Side-chain swaps in an antibody Fv modelled against Streptomyces SsgA

The target was the sporulation and cell division protein SsgA: MPQHPVAPLPAPRVLTRPMAMELLTPDVAVRIDTTVGYDSRDPHALSIAFHLLGEDTVVWRVDREMILTGSLQPAGDGEVRLRPAPDGGLLLRLGRAGQRAVVRCEQEALGRFVRDTFVLVPQGTEERHIDWGPLLASLRR

The starting Fv had these heavy and light chains: VH: EVQLVQSGAEVKKPGESLKISCKASGYSFTSFEIGWVRQMPGKGLEWMGIIAPGNSGTRYSPSFQGQVTISADKSISTAYLQWSSLKASDTAMYYCARITLYNLALGYWGQGTLVTVSS VL: DIQMTQSPSSLSASVGDRVTITCQASQDINDDLNWYQQKPGKAPKLLIYDALVLFTGVPSRFSGSGSGTDFTLTISSLQPEDIATYYCQQDDESYPSTFGQGTKVEIK

Predicted structure:
């Protein structure tokens, strides 16, 4: 069975930032604390960890370019959708009907984090950070 | 309590201008979009458009683009629907409605403004 | 634009009957589908949003189902106060919103 040699990958780079957001219900907005993260080994996506009182932390993977697009106009489909908020923030709609969360955050704060990830892994260089070994192995079975 | 109170019924002639109002209370006016819905006599509901009062951004149904103007005055928490030149076919009930926080569903409705345009 | 087609245009049913109303979108709208009730001479009321979630104060005999292009509003046991016209609405944020043409429900 041939195996592809594992190419040397750049050293992983990780960025995290605490960020306050608002969980929206039909009637009220509730402040929640989040941690926004980026790991260069998953170069296309942010992680947004929601720290909920009395609950396990919930983590969502969100495409970093979608955040830039969603700051200007509605973006995404399925379980992750973004759009500009009426008050100039950013709205994230996460999940499916019956279990959907709507979260508002400051557009500038999240946008700055996204731009910082592009400093770490410039646009168009993402594939250099991806380990293709597991995928290639699965295709040979 | 969220309330949307619309201006009173109007009787107009073709070619006249009109601006009807929707005064909002019980919430932060700039935090929620307000939509306008037309219902012609005996007919169904038609989505006309929506405004984000915080930045005055608007979106219109293609059927109403260029036919009406949606605006807001955030100093008095009021949204407006305006015609520069009314037609007889503009005779209808007009509702304003505020979205929910969840999506663009219209959770809170004004009482409606009847506009009658006849010669 | 996304076109919304309701069926039937009208129906008559007896008190206690199970009533279903369908709504079909001209393209996939995921679960961005709302249902409204309008009684004669009154403003519409939101019944159901996100295809299946009951709005506050809506009786449990109302339910919604479906995703994608085909959606259903069900009244499990029709009551006299349910005489109204029912509308579906798509609110996919990428497109202008549209209503279905309505379904008039009457009691036999």
């Amino acid at each position: 069975m041939p195996q592809h040699p594992v190419a040397p990958l750049p050293a992983p780079r990780v960025l995290t930032r605490p960020m306050a957001m608002e969980l929206l219900t039909p009637d009220v907005a509730v402040r929640i604390d989040t941690t926004v993260g980026y790991d260069s080994r998953d170069p296309h996506a942010l992680s947004i960890a929601f720290h909920l009182l009395g609950e396990d932390t919930v983590v969502w993977r969100v495409d970093r370019e979608m955040i830039l697009t969603g700051s200007l106009q509605p973006a995404g489909d399925g379980e992750v959708r973004l759009r500009p908020a009426p008050d100039g923030g950013l709205l994230l709609r996460l999940g499916r009907a019956g279990q959907r969360a709507v979260v508002r955050c400051e557009q500038e704060a999240l946008g700055r984090f996204v731009r910082d990830t592009f400093v770490l892994v410039p646009q168009g260089t993402e594939e250099r950070h991806i380990d293709w070994g597991p995928l290639l192995a699965s295709l040979r079975r | 309590e969220v309330q949307l109170v619309q201006s009173g019924a109007e009787v107009k002639k073709p070619g006249e201008s009109l601006k009807i109002s929707c005064k909002a209370s019980g919430y932060s006016f700039t935090s929620f979009e307000i939509g306008w819905v037309r219902q012609m006599p005996g007919k169904g509901l038609e989505w006309m458009g929506i405004i984000a009062p915080g930045n005055s951004g608007t979106r219109y149904s293609p059927s109403f683009q260029g036919q009406v103007t949606i605006s807001a005055d955030k100093s008095i928490s009021t949204a407006y629907l305006q015609w520069s030149s009314l037609k007889a076919s503009d005779t209808a009930m007009y509702y304003c409605a505020r979205i929910t926080l969840y999506n663009l569903a219209l959770g809170y409705w004004g009482q409606g403004t009847l506009v009658t345009v006849s010669s | 634009d996304i076109q919304m087609t309701q069926s039937p245009s009208s129906l008559s049913a007896s008190v206690g009957d199970r009533v279903t109303i369908t709504c079909q979108a001209s393209q996939d709208i995921n679960d961005d589908l709302n249902w409204y009730q309008q009684k004669p001479g009154k403003a519409p009321k939101l019944l159901i949003y996100d295809a299946l979630v009951l709005f506050t104060g809506v009786p449990s005999r109302f339910s919604g189902s479906g995703s994608g292009t085909d959606f259903t509003l069900t009244i499990s046991s029709l009551q006299p106060e349910d005489i109204a016209t029912y509308y579906c609405q798509q609110d996919d944020e990428s497109y202008p919103s549209t209503f279905g043409q309505g379904t008039k429900v009457e009691i036999k």

Binder residues carry the prefix H: or L:, target residues carry none, and numbering runs sequentially along each chain. The site combined a largely nonpolar stretch from Leu24 to Ala29, a basic cluster of Arg81, Arg83, Arg93 and Arg100, and loops around Pro74, Pro86 and Ala97. Initially, CDR-H3 lay against the nonpolar stretch, while acidic residues, mostly from the light chain, faced the arginines. Nothing was measured: all structures and outcomes here were computed.

Mutant 1. For H:Tyr102Met + L:Asp50Ser, the predicted binding outlook was far poorer than for the starting design. H:Tyr102 in CDR-H3 had rested on Pro26 and hydrogen-bonded through its backbone to Arg93, while L:Asp50 in CDR-L2 had formed salt bridges with Arg93 and Arg100. The mutant could not be placed reliably on the target. Losing a charge beside the arginines was a plausible cause, but the swaps could not be separated.

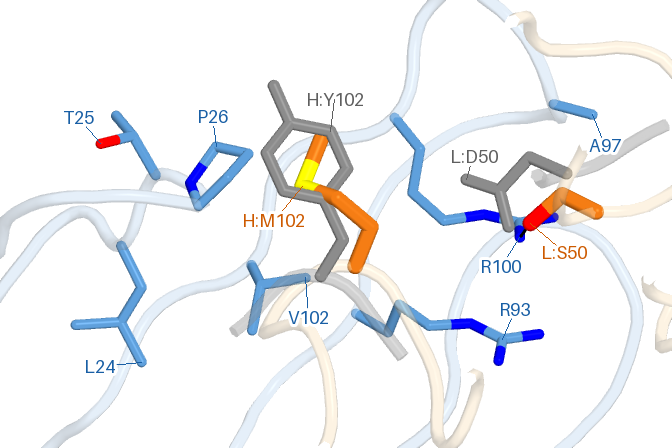
H:Tyr102Met + L:Asp50Ser near Pro26, Arg93 and Arg100, with old side chains in gray, new ones in orange and target residues in blue. In every panel, a dashed line is a polar contact in that particular model; the text follows the consensus of the predictions, so the two can differ.

Mutant 2. H:Gly54Phe + L:Ser94Tyr was expected to strengthen binding, and both swaps were carried forward. The small original residues had only grazed Pro86 and Pro74, respectively. H:Phe54 in CDR-H2 now lay against Asp87 and Gly88, while L:Tyr94 in CDR-L3 covered Pro74 and Ala75 and hydrogen-bonded to the backbone from Pro74 to Gly76. H:Leu101 also gained a main-chain hydrogen bond with Pro26. Either ring, or both, might have helped by covering exposed loop surface.

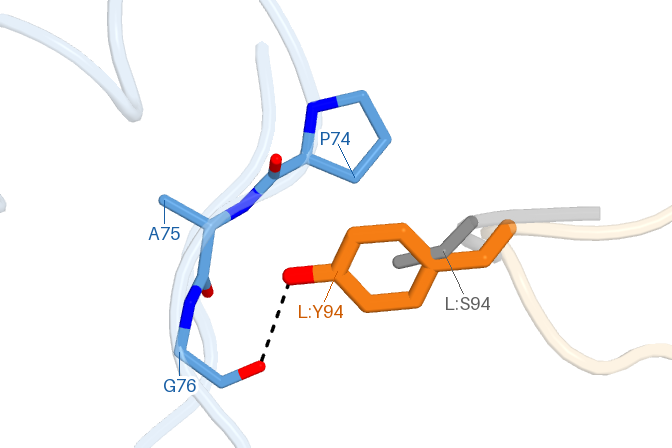
L:Ser94Tyr beside Pro74, Ala75 and Gly76.

Mutant 3. Once H:Glu33Leu + L:Tyr49Trp was made, the modelled interaction was weaker than in the best design so far. Position H:33 in CDR-H1 still touched Pro86, and framework position L:49 still touched Pro26. New contacts formed around Asp27, but H:Phe54 lost Gly88, H:Leu101 lost its packing on Pro26, and H:Tyr102 lost Thr25. The more hydrophobic pair may have unsettled its neighbours without reaching new partners.

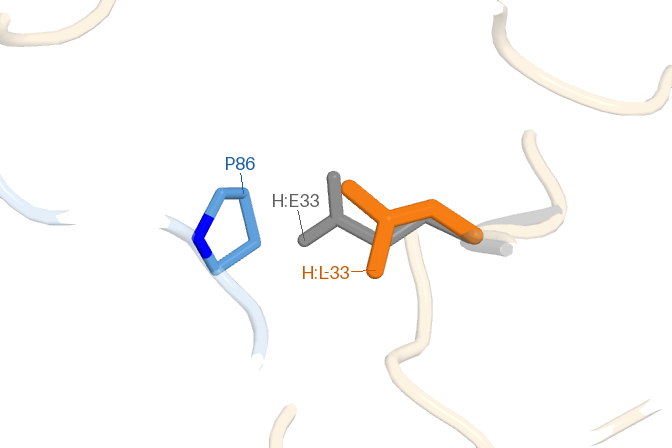
H:Glu33Leu beside Pro86, with the old binder laid onto the new pose.

Mutant 4. The predicted outlook for H:Phe54His was negative. Histidine met Asp87 and Gly88 just as phenylalanine had, so the contacts did not explain the decline. A smaller, more polar ring may simply have covered this surface less well.

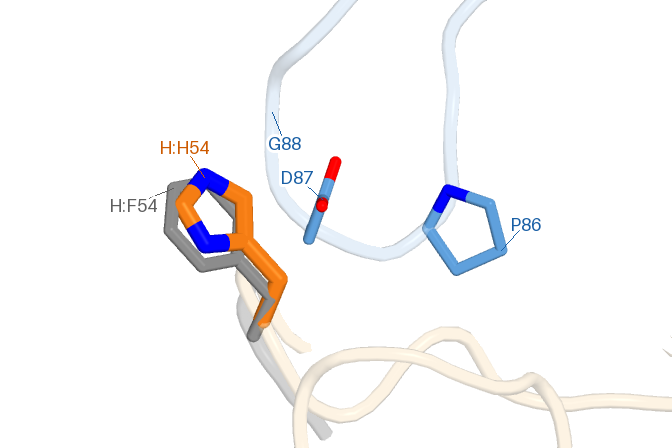
H:Phe54His beside Pro86, Asp87 and Gly88.

Mutant 5. H:Leu104Ala was expected to leave binding about unchanged, and it was not retained. This CDR-H3 leucine had only brushed Arg83, and alanine made no lasting contact with the target. The larger side chain apparently contributed little here.

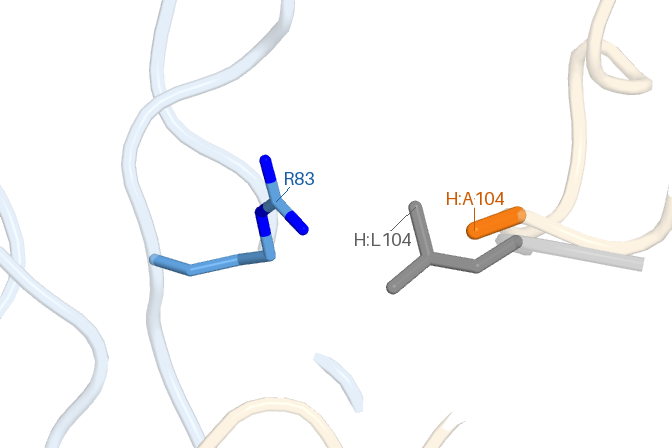
H:Leu104Ala near Arg83.

Mutant 6. With L:Asp50Asn in place, the predicted interaction was severely undermined. The aspartate had paired with Arg93 and Arg100, whereas the mutant had no dependable bound arrangement. Asparagine keeps nearly the same shape but lacks the charge, which pointed to the carboxylate as the critical feature. Its loss could also have accounted for mutant 1.

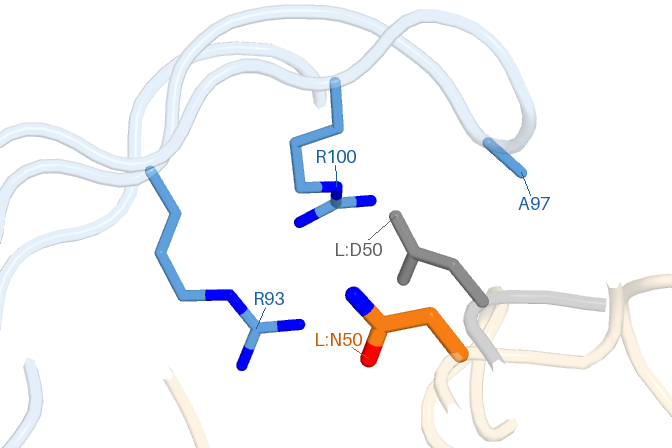
L:Asp50Asn near Arg93, Ala97 and Arg100.

Mutant 7. For L:Asp31Gly, the computed outlook was positive, and this mutant became the best design so far. The CDR-L1 aspartate had formed a salt bridge with Arg100, touched Ala97 and hydrogen-bonded to its backbone; glycine scarcely reached either. However, H:Tyr102 gained a hydrogen bond to the Arg100 backbone, L:Asn30 gained one to the Gly78 backbone, and H:Leu104 settled against Arg83. Some contacts lapsed, including the bridge from L:Asp50 to Arg93. Removing the side chain may have allowed a better overall fit.

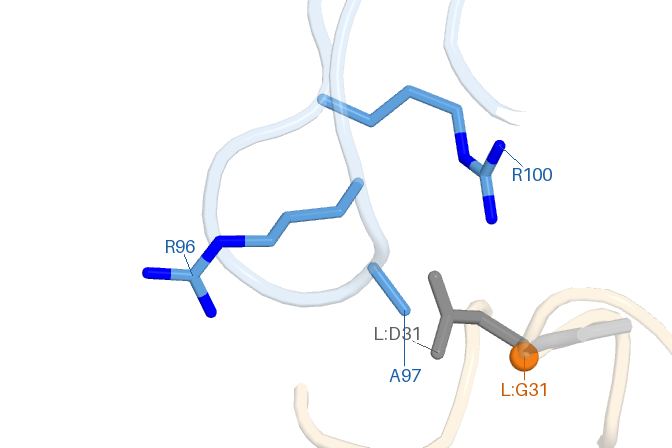
L:Asp31Gly near Arg96, Ala97 and Arg100.

Mutant 8. H:Tyr102Ser + L:Ala51Asp was expected to bind about as well as the best design so far, and it was set aside. Serine kept Thr25 and Val102 and added Leu24, but lost Pro26 and the bond to the Arg100 backbone. Position L:51 in CDR-L2 remained at the fringe of Ala97. New light-chain contacts with Gly98 and Arg100 may have offset the missing ring.

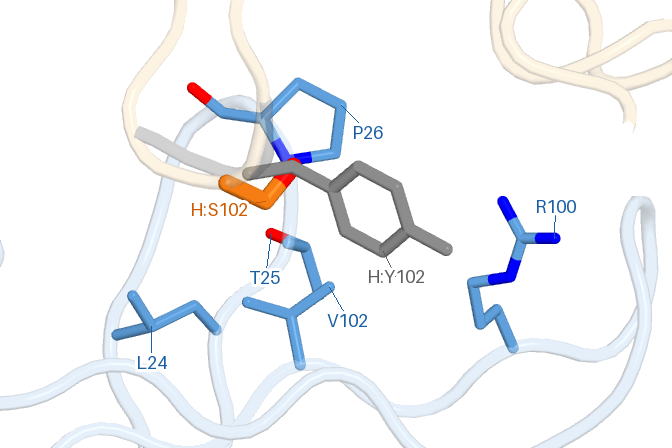
H:Tyr102Ser among Leu24, Thr25, Pro26, Arg100 and Val102.

Mutant 9. After H:Tyr102Leu + L:Asn30Asp, the modelled interaction was weakened. Leucine lay against Leu24, Pro26 and Val102, but had no hydroxyl to offer the Arg100 backbone. In CDR-L1, L:Asp30 formed a salt bridge with Arg100 while giving up the asparagine's contacts with Gly78 and Arg81. CDR-L2 also lost packing on Ala97 and Gly98. Neither swap could be blamed individually.

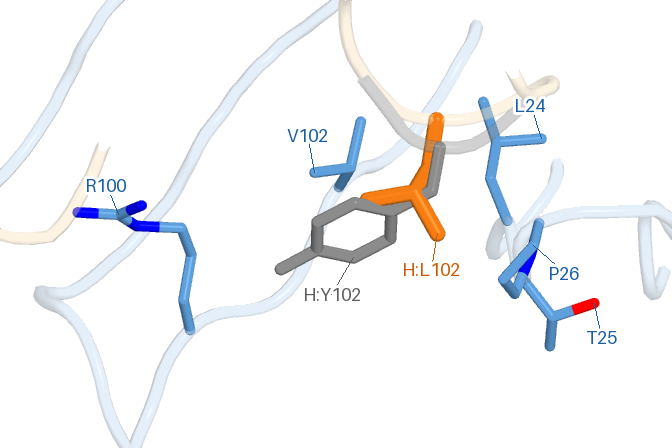
H:Tyr102Leu among Leu24, Thr25, Pro26, Arg100 and Val102.

Mutant 10. The predicted outlook for H:Leu101Asp was strongly negative. This CDR-H3 leucine had nestled among Leu24, Pro26, Val28 and Ala29, with a main-chain hydrogen bond to Pro26. Aspartate barely reached the stretch, and neighbouring H:Thr100 lost Pro26 as well. A carboxylate is costly to strip of water, and this nonpolar patch probably offered nothing in return.

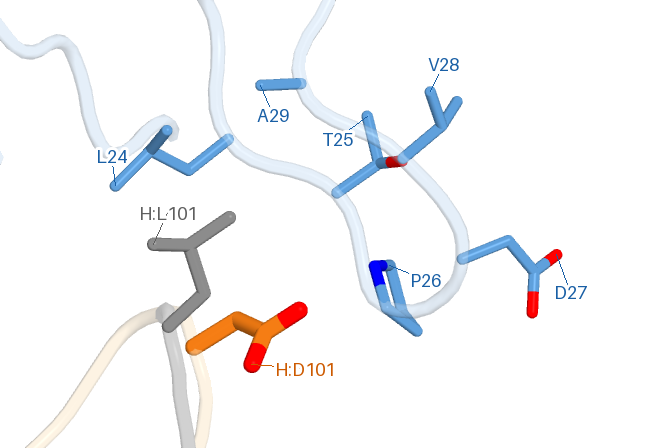
H:Leu101Asp beside the stretch from Leu24 to Ala29.

Mutant 11. L:Phe55Tyr was expected to strengthen binding, and it was carried forward. The CDR-L2 ring stayed on Pro26, and now also touched Asp27 and hydrogen-bonded to it. The added hydroxyl probably helped by supplying a polar partner without sacrificing existing packing.

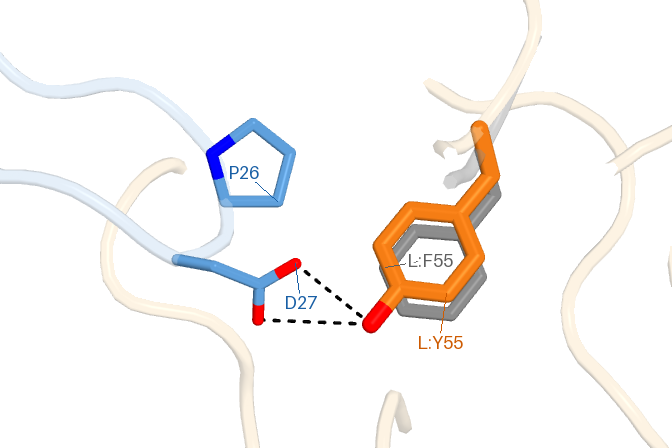
L:Phe55Tyr beside Pro26 and Asp27.

Mutant 12. Once H:Thr100Phe was made, the computed interaction was much weaker. Both side chains at this CDR-H3 position touched Pro26, but H:Leu101 lost its main-chain bond to that residue and its packing on Pro26 and Val28. New contacts with Thr25 and Pro86 did not compensate. The bulky ring probably pushed the adjacent leucine out of place.

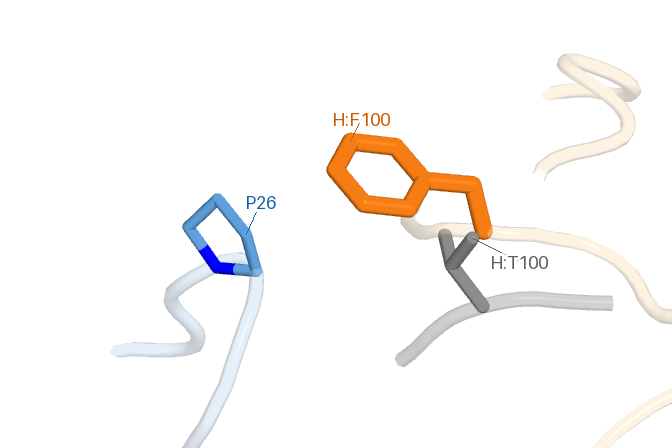
H:Thr100Phe beside Pro26.

Mutant 13. For H:Ser31Phe + L:Ala51Val, the predicted outlook was neutral, and neither swap was kept. Position H:31 in CDR-H1 still only skimmed Pro86 and Asp87, as L:51 did Ala97. Elsewhere, gains and losses seemed to balance: Asp27, for example, exchanged a hydrogen bond from H:Tyr108 for a salt bridge with H:Arg98.

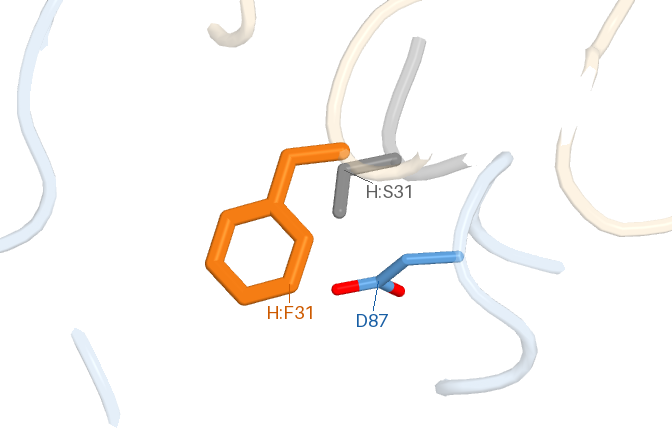
H:Ser31Phe near Asp87.

Mutant 14. H:Tyr102Arg was expected to weaken binding. Arginine preserved the tyrosine's contacts with Thr25, Pro26, Val102 and the Arg100 backbone, and even added Leu24, so contacts alone gave no explanation. A positive charge may have been unwelcome so near the target's arginines, a cost that the uncharged serine of mutant 8 would not have paid.

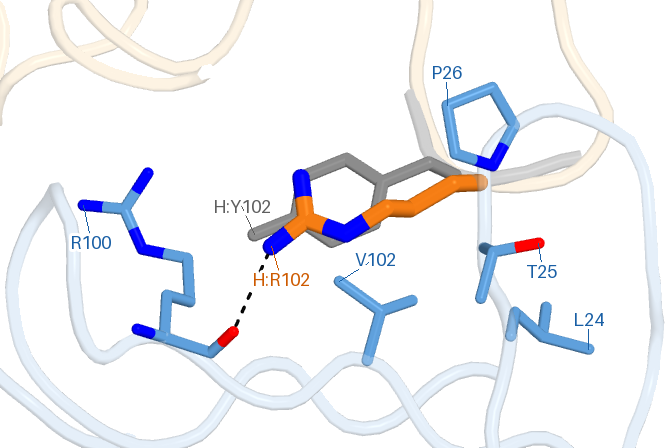
H:Tyr102Arg among Leu24, Thr25, Pro26, Arg100 and Val102.

Mutant 15. With the reversion L:Tyr94Ser, the modelled interaction was roughly preserved, and the best design so far kept its tyrosine. That residue had lain against Pro74, Ala75 and Arg81 and bonded to the backbone of Ala75 and Gly76; serine merely grazed Pro74. Other contacts shifted in both directions. Together with mutant 4, this suggested that H:Phe54 had mattered more in mutant 2, although the background had since changed.

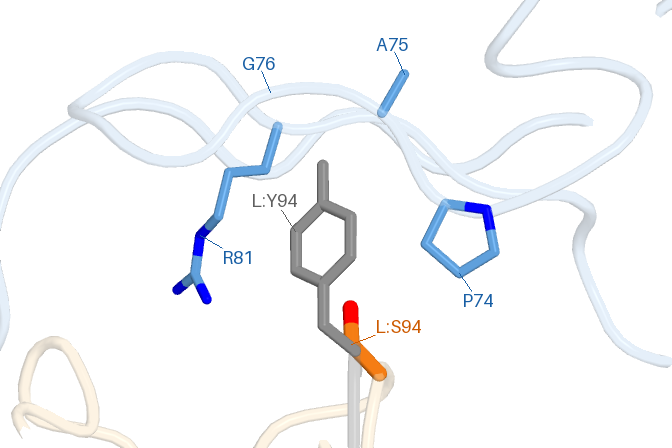
L:Tyr94Ser beside Pro74, Ala75, Gly76 and Arg81.

The best design overall was mutant 11, carrying H:Gly54Phe + L:Asp31Gly + L:Phe55Tyr + L:Ser94Tyr. Its interface was modelled with confidence, and it was predicted to bind far better than the starting design.

Its sequences were: VH: EVQLVQSGAEVKKPGESLKISCKASGYSFTSFEIGWVRQMPGKGLEWMGIIAPFNSGTRYSPSFQGQVTISADKSISTAYLQWSSLKASDTAMYYCARITLYNLALGYWGQGTLVTVSS VL: DIQMTQSPSSLSASVGDRVTITCQASQDINGDLNWYQQKPGKAPKLLIYDALVLYTGVPSRFSGSGSGTDFTLTISSLQPEDIATYYCQQDDEYYPSTFGQGTKVEIK

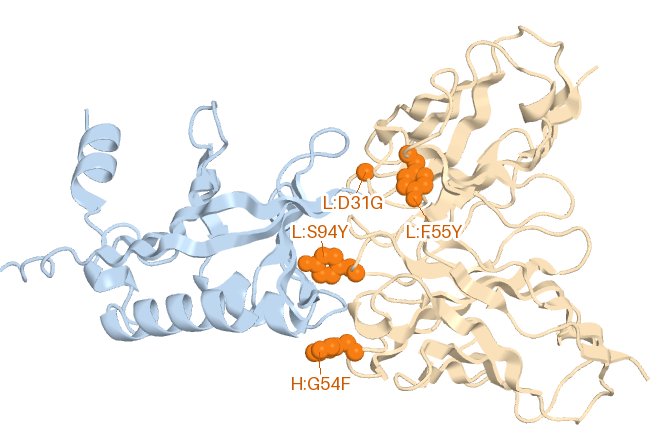
The final complex, with the target in pale blue, the binder in pale orange and side chains that differ from the start as orange spheres.

The predictions favored a binder anchored on both the nonpolar stretch and the arginine cluster. The stretch called for a hydrophobic side chain at H:101, a compact neighbour at H:100, and tyrosine at L:55 to cover Pro26 while bonding to Asp27. The cluster called for a carboxylate at L:50 facing Arg100; L:Asp32, L:Asp92 and L:Glu93 also formed salt bridges, but were never varied. Acid was not favored everywhere, since glycine outperformed aspartate at L:31. Phenylalanine was preferred at H:54, over Asp87 and Gly88. Tyrosine remained a sound choice at H:102, though serine was tolerated in one pairing, and H:31, H:104, L:51 and L:94 appeared permissive. The changes to avoid, on these predictions, were neutralising L:50, placing an acid at H:101, adding bulk at H:100 and introducing a positive charge at H:102.